# Single Swaps in a Minibinder Against Dihydroneopterin Triphosphate Diphosphatase

The target was dihydroneopterin triphosphate diphosphatase from a Gammaproteobacteria bacterium.

Target sequence: MPSDSQLQFKRPESILLVIHTLTHQVLLMKRIRAPAYWQSVAGSIRWSGETALEAAVRELREETGISINASKIKDWQRRFRFTIPPSMRQRFEPGVTRNLEHVYSLCLPRPAPVVLKPDEHSAYCWVDIKMADSMVWSWTNREAIRMVREMRV

Starting binder sequence, the first baseline: GIEKEIKKIFKAAGEDLVAEVILRVANENKDFREVLEKALKMNIPELKKTLKKYSKMKPKTPRDFQLNQMIQSALYAIIDYKEAQQ

Every structure and binding effect reported here was computed; none was measured.

## p.Glu20Asn

The first mutant carried p.Glu20Asn, in the binder's second helix. Glu20 had no steady contact with the target, so this swap exchanged an acidic side chain for a smaller, neutral amide at the margin of the interface.

The mutant was predicted to associate less readily with the target than the baseline, which therefore stayed unchanged. Asn20 made no steady contact either. The one recorded loss lay elsewhere: the side chain of the binder's Gln69 no longer hydrogen-bonded to the backbone of the target's Trp139. How a swap at position 20 would cause this is not evident from the contacts.

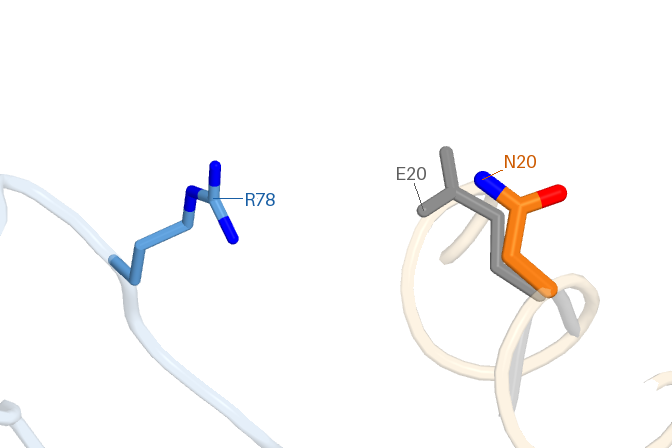
Close-up of p.Glu20Asn near the target's Arg78, with the old side chain in gray, the new one in orange and the target's residue in blue. Each close-up shows one of several predicted models, with close polar atoms joined by dashes; the text goes by what most predictions agree on, which may be fewer bonds.

## p.Tyr76Met

The next swap, p.Tyr76Met, lay in the fifth helix. Tyr76 packed against the target's Thr83 and Arg98, both on strands, and against Thr97 in a neighboring loop.

When p.Tyr76Met was introduced into the baseline, predicted binding held about steady, and the swap was not kept. Met76 still packed against Thr83 and Arg98 but lost Thr97. Methionine is also large and largely nonpolar, which may be why it served about as well as the aromatic ring.

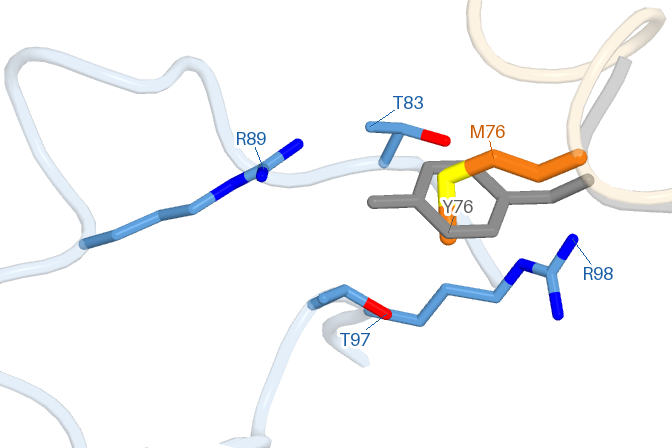
Close-up of p.Tyr76Met beside the target's Thr83, Arg89, Thr97 and Arg98.

## p.Met70Leu

This mutant carried p.Met70Leu, also in the fifth helix. Met70 packed against Trp139, an aromatic residue on a helix of the target.

Making p.Met70Leu in this binder was predicted to raise binding by a large margin, and the mutant became the new baseline. Leu70 packed against the same tryptophan. Both side chains are nonpolar and the listed contact did not change, so the contacts do not explain the size of the gain.

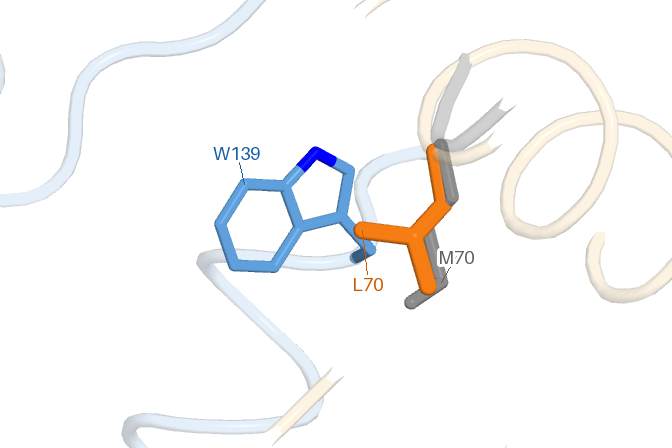
Close-up of p.Met70Leu at the target's Trp139.

## p.Arg24Tyr

In the second helix, p.Arg24Tyr replaced a positively charged side chain with an aromatic one. Arg24 formed a salt bridge with the target's Glu143 and packed against Arg146, although the latter placed two positive charges close together.

This mutant was predicted to associate far less readily with the target than the baseline, and it was dropped. Tyr24 kept only a marginal contact with Arg146, and the salt bridge was gone. Tyrosine carries no positive charge to pair with Glu143, which probably accounts for at least part of the decline.

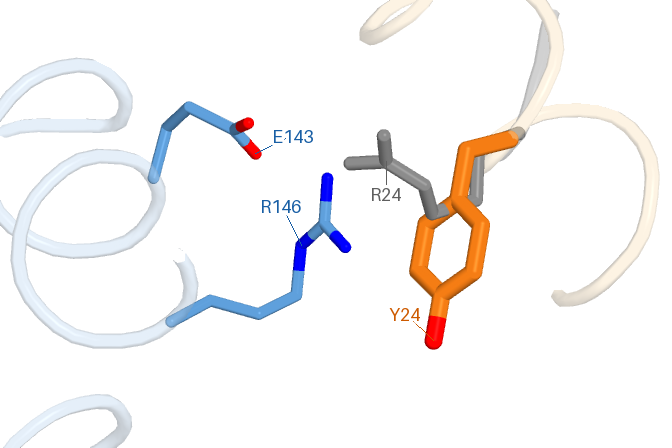
Close-up of p.Arg24Tyr near the target's Glu143 and Arg146.

## p.Pro62Gln

The swap p.Pro62Gln fell in the fifth helix. Pro62 packed against the target's Tyr37, in a loop, and Met135, in a helix.

When p.Pro62Gln was introduced into the baseline, predicted binding declined sharply, and the baseline stood. Gln62 hydrogen-bonded through its side chain to the backbone of Met135 and Val136 and packed against Trp137. Around it, the binder's Phe65 lost its packing on Pro35, while Gln66 exchanged its hydrogen bond to the Asp133 backbone and its packing on Arg142 for contacts with Trp137. The new polar contacts evidently did not compensate in the model, perhaps because a compact, nonpolar residue suited Tyr37 and Met135 better.

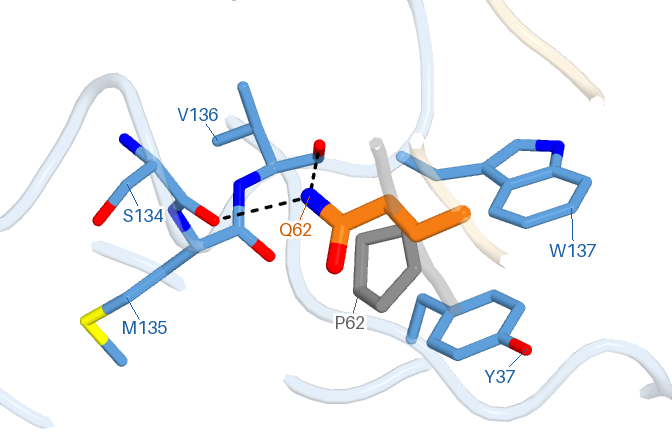
Close-up of p.Pro62Gln with the target's Tyr37, Ser134, Met135, Val136 and Trp137.

## p.Ser55Ala

In the fourth helix, p.Ser55Ala removed a hydroxyl group. Ser55 made only a marginal contact with the target's Pro86.

Making p.Ser55Ala in this binder was predicted to leave binding roughly where it was, and the baseline was retained. Ala55 had the same slight contact with Pro86. The hydroxyl had no recorded partner on the target, so little was likely to be lost with it.

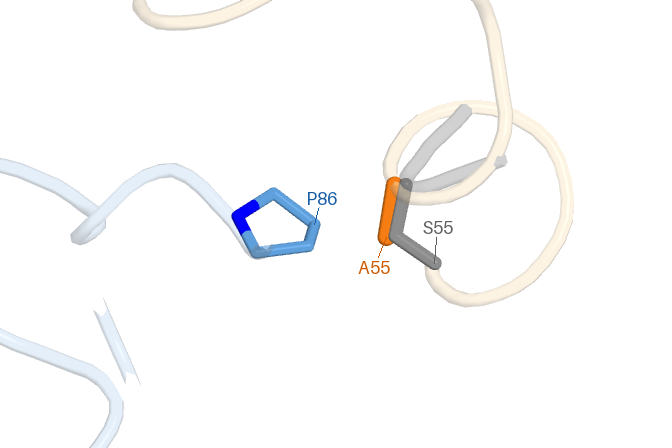
Close-up of p.Ser55Ala at the target's Pro86.

## p.Glu15Ile

The swap p.Glu15Ile was made in the loop just before the second helix. In the baseline, Glu15 packed against the target's Arg81 and formed a salt bridge with it.

The mutant was predicted to associate far less readily with the target than the baseline, and it was not carried forward. Ile15 touched Arg81 no longer and made only a marginal contact with Arg79. This edge of the target is rich in arginine, so exchanging an acid for a nonpolar side chain probably gave up a favorable charge pairing.

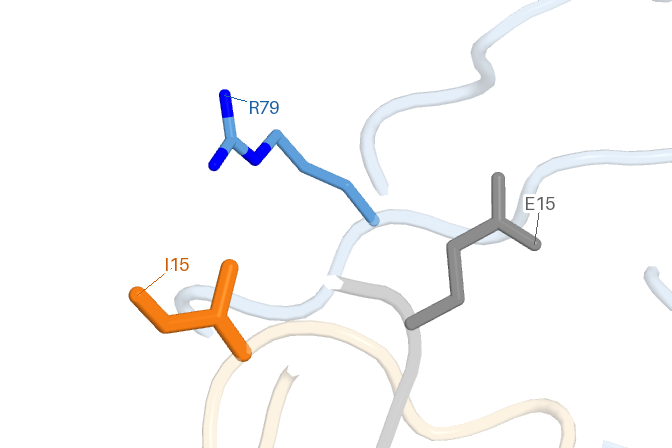
Close-up of p.Glu15Ile near the target's Arg79, with the old binder laid onto the new pose.

## p.Leu70Thr

Position 70 was revisited with p.Leu70Thr. Leu70, by then part of the baseline, packed against the target's Trp139.

When p.Leu70Thr was introduced into the baseline, predicted binding fell steeply, and Leu70 was kept. The model did not settle on a trustworthy placement for this mutant, so its contacts cannot be compared. Threonine is smaller and more polar than leucine, and a weaker nonpolar contact with the tryptophan is a plausible cause.

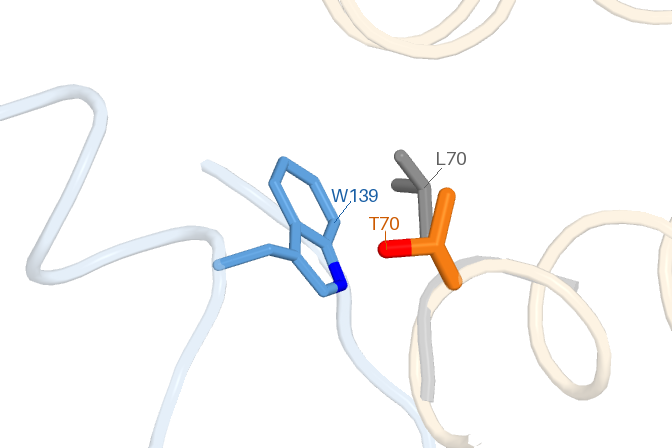
Close-up of p.Leu70Thr at the target's Trp139.

## p.Gln66Leu

The swap p.Gln66Leu exchanged an amide for a nonpolar side chain of similar size in the fifth helix. Gln66 hydrogen-bonded through its side chain to the backbone of the target's Asp133 and Val136, and packed against Ser138, Trp139 and Arg142.

Making p.Gln66Leu in this binder was predicted to bring binding down by a large margin, and the baseline stayed as it was. Leu66 preserved the packing on all three residues but neither hydrogen bond. Elsewhere, Pro62 lost Met135, Arg63 lost Arg142 and Gln69 lost its hydrogen bond to the Thr83 backbone, while Glu15 gained a salt bridge with Arg98 and Tyr76 a hydrogen bond to Arg89. Since leucine cannot hydrogen-bond through its side chain, the lost polar contacts probably mattered.

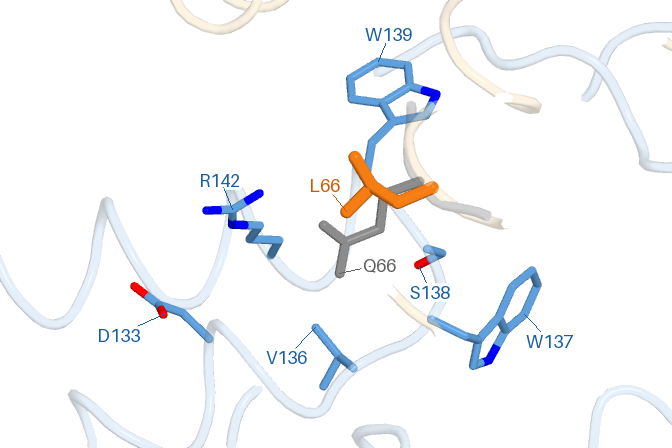
Close-up of p.Gln66Leu with the target's Asp133, Val136, Trp137, Ser138, Trp139 and Arg142.

## p.Gln72His

In the same helix, p.Gln72His replaced an amide with an aromatic imidazole ring. Gln72 packed against the target's Thr83.

The mutant was predicted to associate about as readily with the target as the baseline, so the swap was not adopted. His72 packed against Thr83 and also against Pro86, whereas the neighboring Gln69 lost its hydrogen bond to the Thr83 backbone. The gain and the loss may have offset each other.

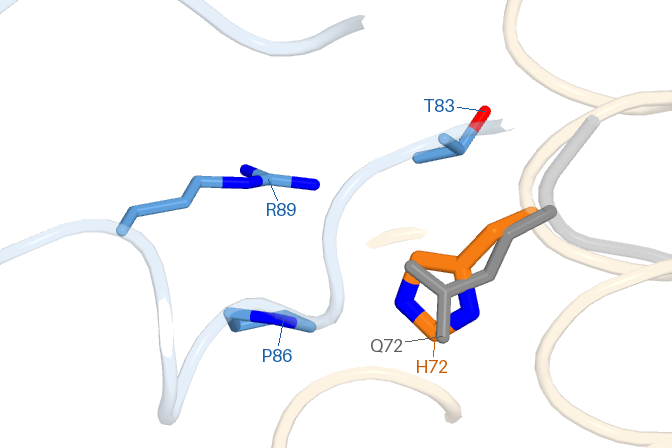
Close-up of p.Gln72His near the target's Thr83, Pro86 and Arg89.

## p.Leu70Gly

Position 70 was tested again with p.Leu70Gly, which removed the side chain that packed against the target's Trp139.

When p.Leu70Gly was introduced into the baseline, predicted binding dropped by a large margin, and Leu70 remained. Again the modelled placement was too uncertain for its contacts to be read. Glycine offers no side chain to cover the tryptophan, which is the likeliest simple explanation.

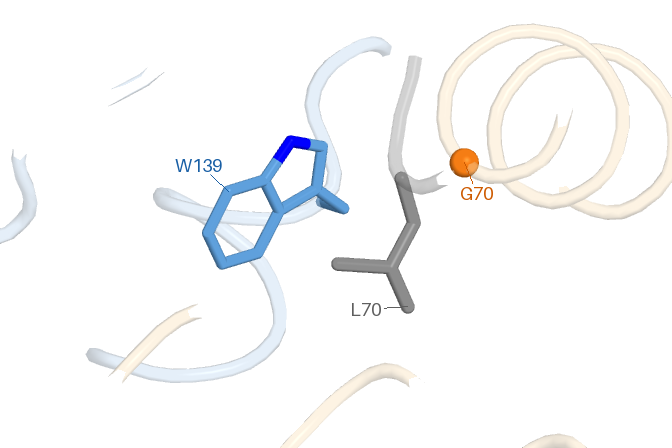
Close-up of p.Leu70Gly at the target's Trp139.

## p.Leu17Tyr

The swap p.Leu17Tyr lay near the start of the second helix. Leu17 packed against the target's Arg78 and Phe80, neighbors on a strand.

Making p.Leu17Tyr in this binder was predicted to improve binding, and the mutant became the new baseline. Tyr17 packed against Arg78, Arg79 and Phe80, and its side chain hydrogen-bonded to the backbone of Arg79. Several other contacts moved. Glu15 lost both its packing on Arg81 and its salt bridge there, and Val18 shifted from Trp139 to Phe80. Gln66 gained a hydrogen bond to Arg142, and the backbone of Lys60 gained one to Tyr37. The larger, aromatic and partly polar side chain probably helped by reaching more of the strand.

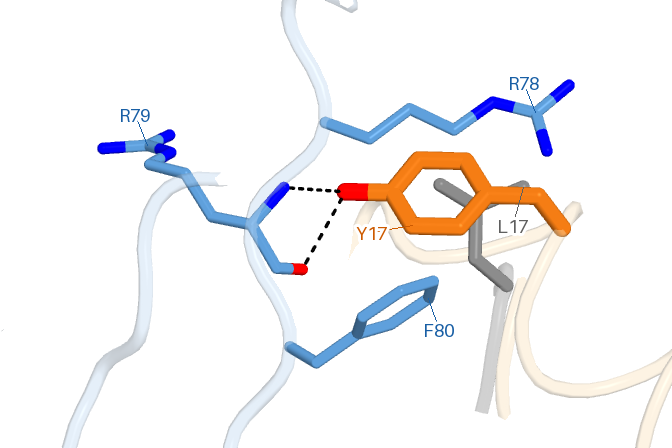
Close-up of p.Leu17Tyr along the target's Arg78, Arg79 and Phe80.

## p.Ser73Asp

In the fifth helix, p.Ser73Asp introduced a negative charge. Ser73 hydrogen-bonded through its side chain to the backbone of the target's Arg81 and to Trp139, against which it also packed.

The mutant was predicted to associate more readily with the target than the baseline, and it took over that role. Asp73 formed a salt bridge with Arg98, hydrogen-bonded to Trp139 and to both the side chain and backbone of Thr83, and packed against Phe82 and Thr83. Phe65 gained packing on Tyr37, while Asp80 lost its own salt bridge with Arg98. An acid close to this arginine probably favored binding.

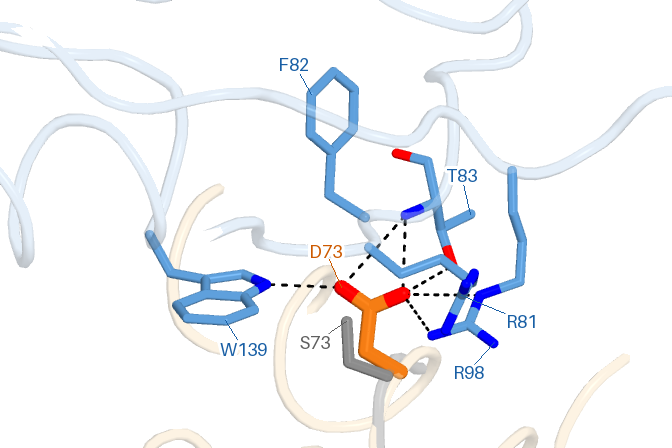
Close-up of p.Ser73Asp with the target's Arg81, Phe82, Thr83, Arg98 and Trp139.

## p.Asp73Trp

The new aspartate was then replaced by p.Asp73Trp. This put a large aromatic side chain where Asp73 had bonded with Arg98, Thr83 and Trp139.

When p.Asp73Trp was introduced into the baseline, predicted binding declined heavily, and Asp73 was kept. No reliable placement emerged from the model, leaving the new contacts unknown. Tryptophan is much bulkier than aspartate and has no negative charge to offer Arg98; either difference could have contributed.

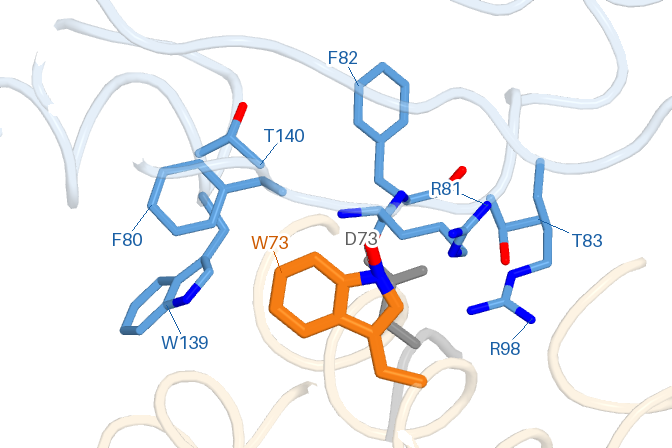
Close-up of p.Asp73Trp near the target's Phe80, Arg81, Phe82, Thr83, Arg98, Trp139 and Thr140.

## p.Thr61Ser

The swap p.Thr61Ser removed a methyl group in the loop before the fifth helix. Thr61 had only a slight contact with the target's Tyr37.

Making p.Thr61Ser in this binder was predicted to leave binding about level, and the baseline did not change. Ser61 kept the same slight contact. The two side chains are both small and hydroxyl-bearing, in keeping with so small an effect.

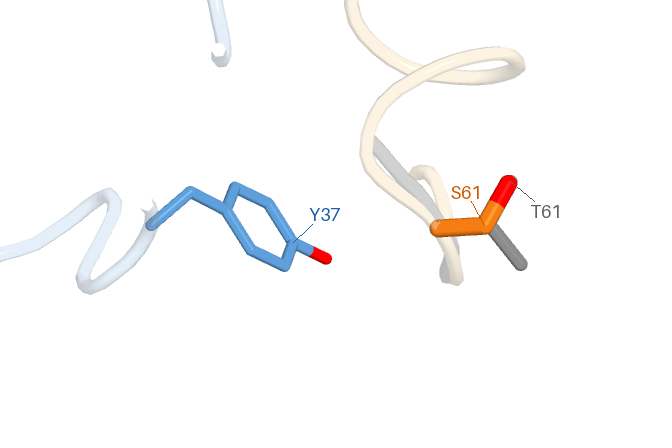
Close-up of p.Thr61Ser at the target's Tyr37.

## p.Arg63Lys

In the fifth helix, p.Arg63Lys exchanged one positively charged side chain for another. Arg63 packed against the target's Arg142 despite their like charges.

The mutant was predicted to associate roughly as readily with the target as the baseline, and Arg63 was retained. Lys63 packed against Ser134 instead of Arg142, and Asp80 regained a salt bridge with Arg98. The positive charge was preserved, which may partly explain the small effect.

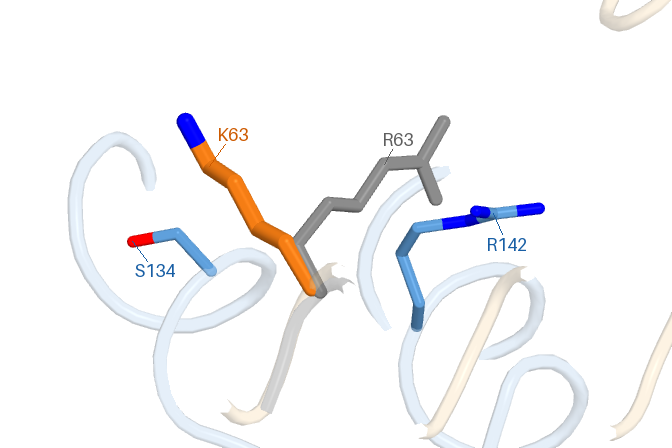
Close-up of p.Arg63Lys near the target's Ser134 and Arg142.

## p.Asp73Lys

The last swap, p.Asp73Lys, reversed the charge at position 73, where Asp73 still held its salt bridge with Arg98 and its hydrogen bonds to Thr83 and Trp139.

When p.Asp73Lys was introduced into the baseline, predicted binding went down by a large margin, and the swap was rejected. Lys73 kept a single listed contact, a side-chain hydrogen bond to the backbone of Arg81. Tyr17 also lost its packing on Arg79, and Gln69 lost both its hydrogen bond to the Thr83 backbone and its packing on Ser138. A positive side chain cannot form a salt bridge with Arg98 and would be expected to repel it.

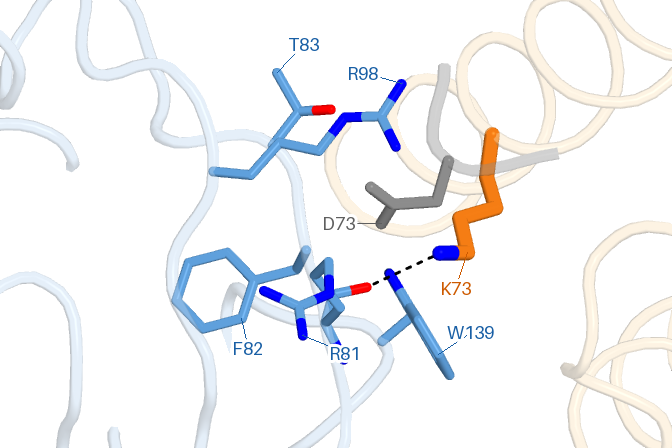
Close-up of p.Asp73Lys with the target's Arg81, Phe82, Thr83, Arg98 and Trp139.

## The Final Design

The best predicted design was the baseline left standing after p.Asp73Lys. It combined p.Met70Leu, p.Leu17Tyr and p.Ser73Asp, and was predicted to bind far better than the starting binder.

Final binder sequence: GIEKEIKKIFKAAGEDYVAEVILRVANENKDFREVLEKALKMNIPELKKTLKKYSKMKPKTPRDFQLNQLIQDALYAIIDYKEAQQ

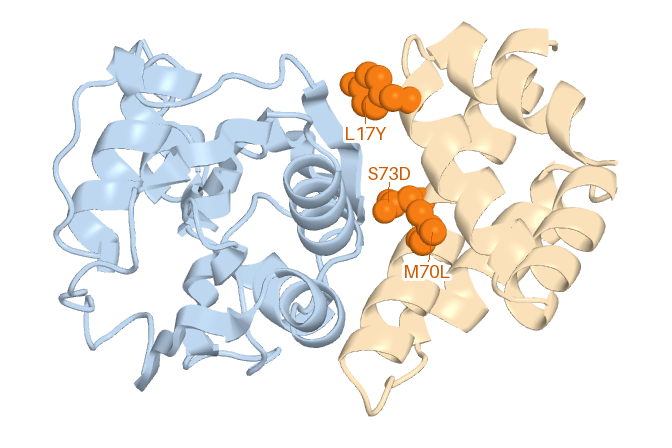
The whole final complex, with the target in pale blue, the binder in pale orange and the side chains that differ from the start shown as orange spheres.

## What This Target Wants From a Binder

The predictions favored a nonpolar side chain of good size at binder position 70, facing the target's Trp139. Leucine ranked well above methionine for reasons the contacts did not show, and threonine and glycine fared far worse than leucine. At position 17, tyrosine was preferred to leucine along the Arg78 to Phe80 strand.

Charge mattered where the target offered a partner. Position 73, near Arg98, favored aspartate over serine, and both lysine and tryptophan were strongly disfavored against aspartate. Arginine at position 24, opposite Glu143, was much preferred to tyrosine. Glutamate at position 15 was likewise preferred to isoleucine, but that comparison preceded p.Leu17Tyr, which improved predicted binding even as Glu15 lost its contacts with Arg81. The need for an acid there is therefore less certain in the final design.

At position 66, the predictions favored glutamine, which could hydrogen-bond to the target's backbone while packing beside Trp139; leucine kept only the packing. Proline was favored over glutamine at position 62, beside Tyr37 and Met135. Positions 55, 61, 63, 72 and 76 tolerated the single swaps tried, though each was tested only once. Position 20 warrants more caution, because its swap was unfavorable without touching the target.

For further designs, the predictions favor keeping nonpolar bulk over Trp139, an acid beside Arg98 and a positive charge opposite Glu143. They advise against placing positive charge or large aromatic bulk at position 73, and against giving up the side-chain hydrogen bonds at position 66 for nonpolar packing alone.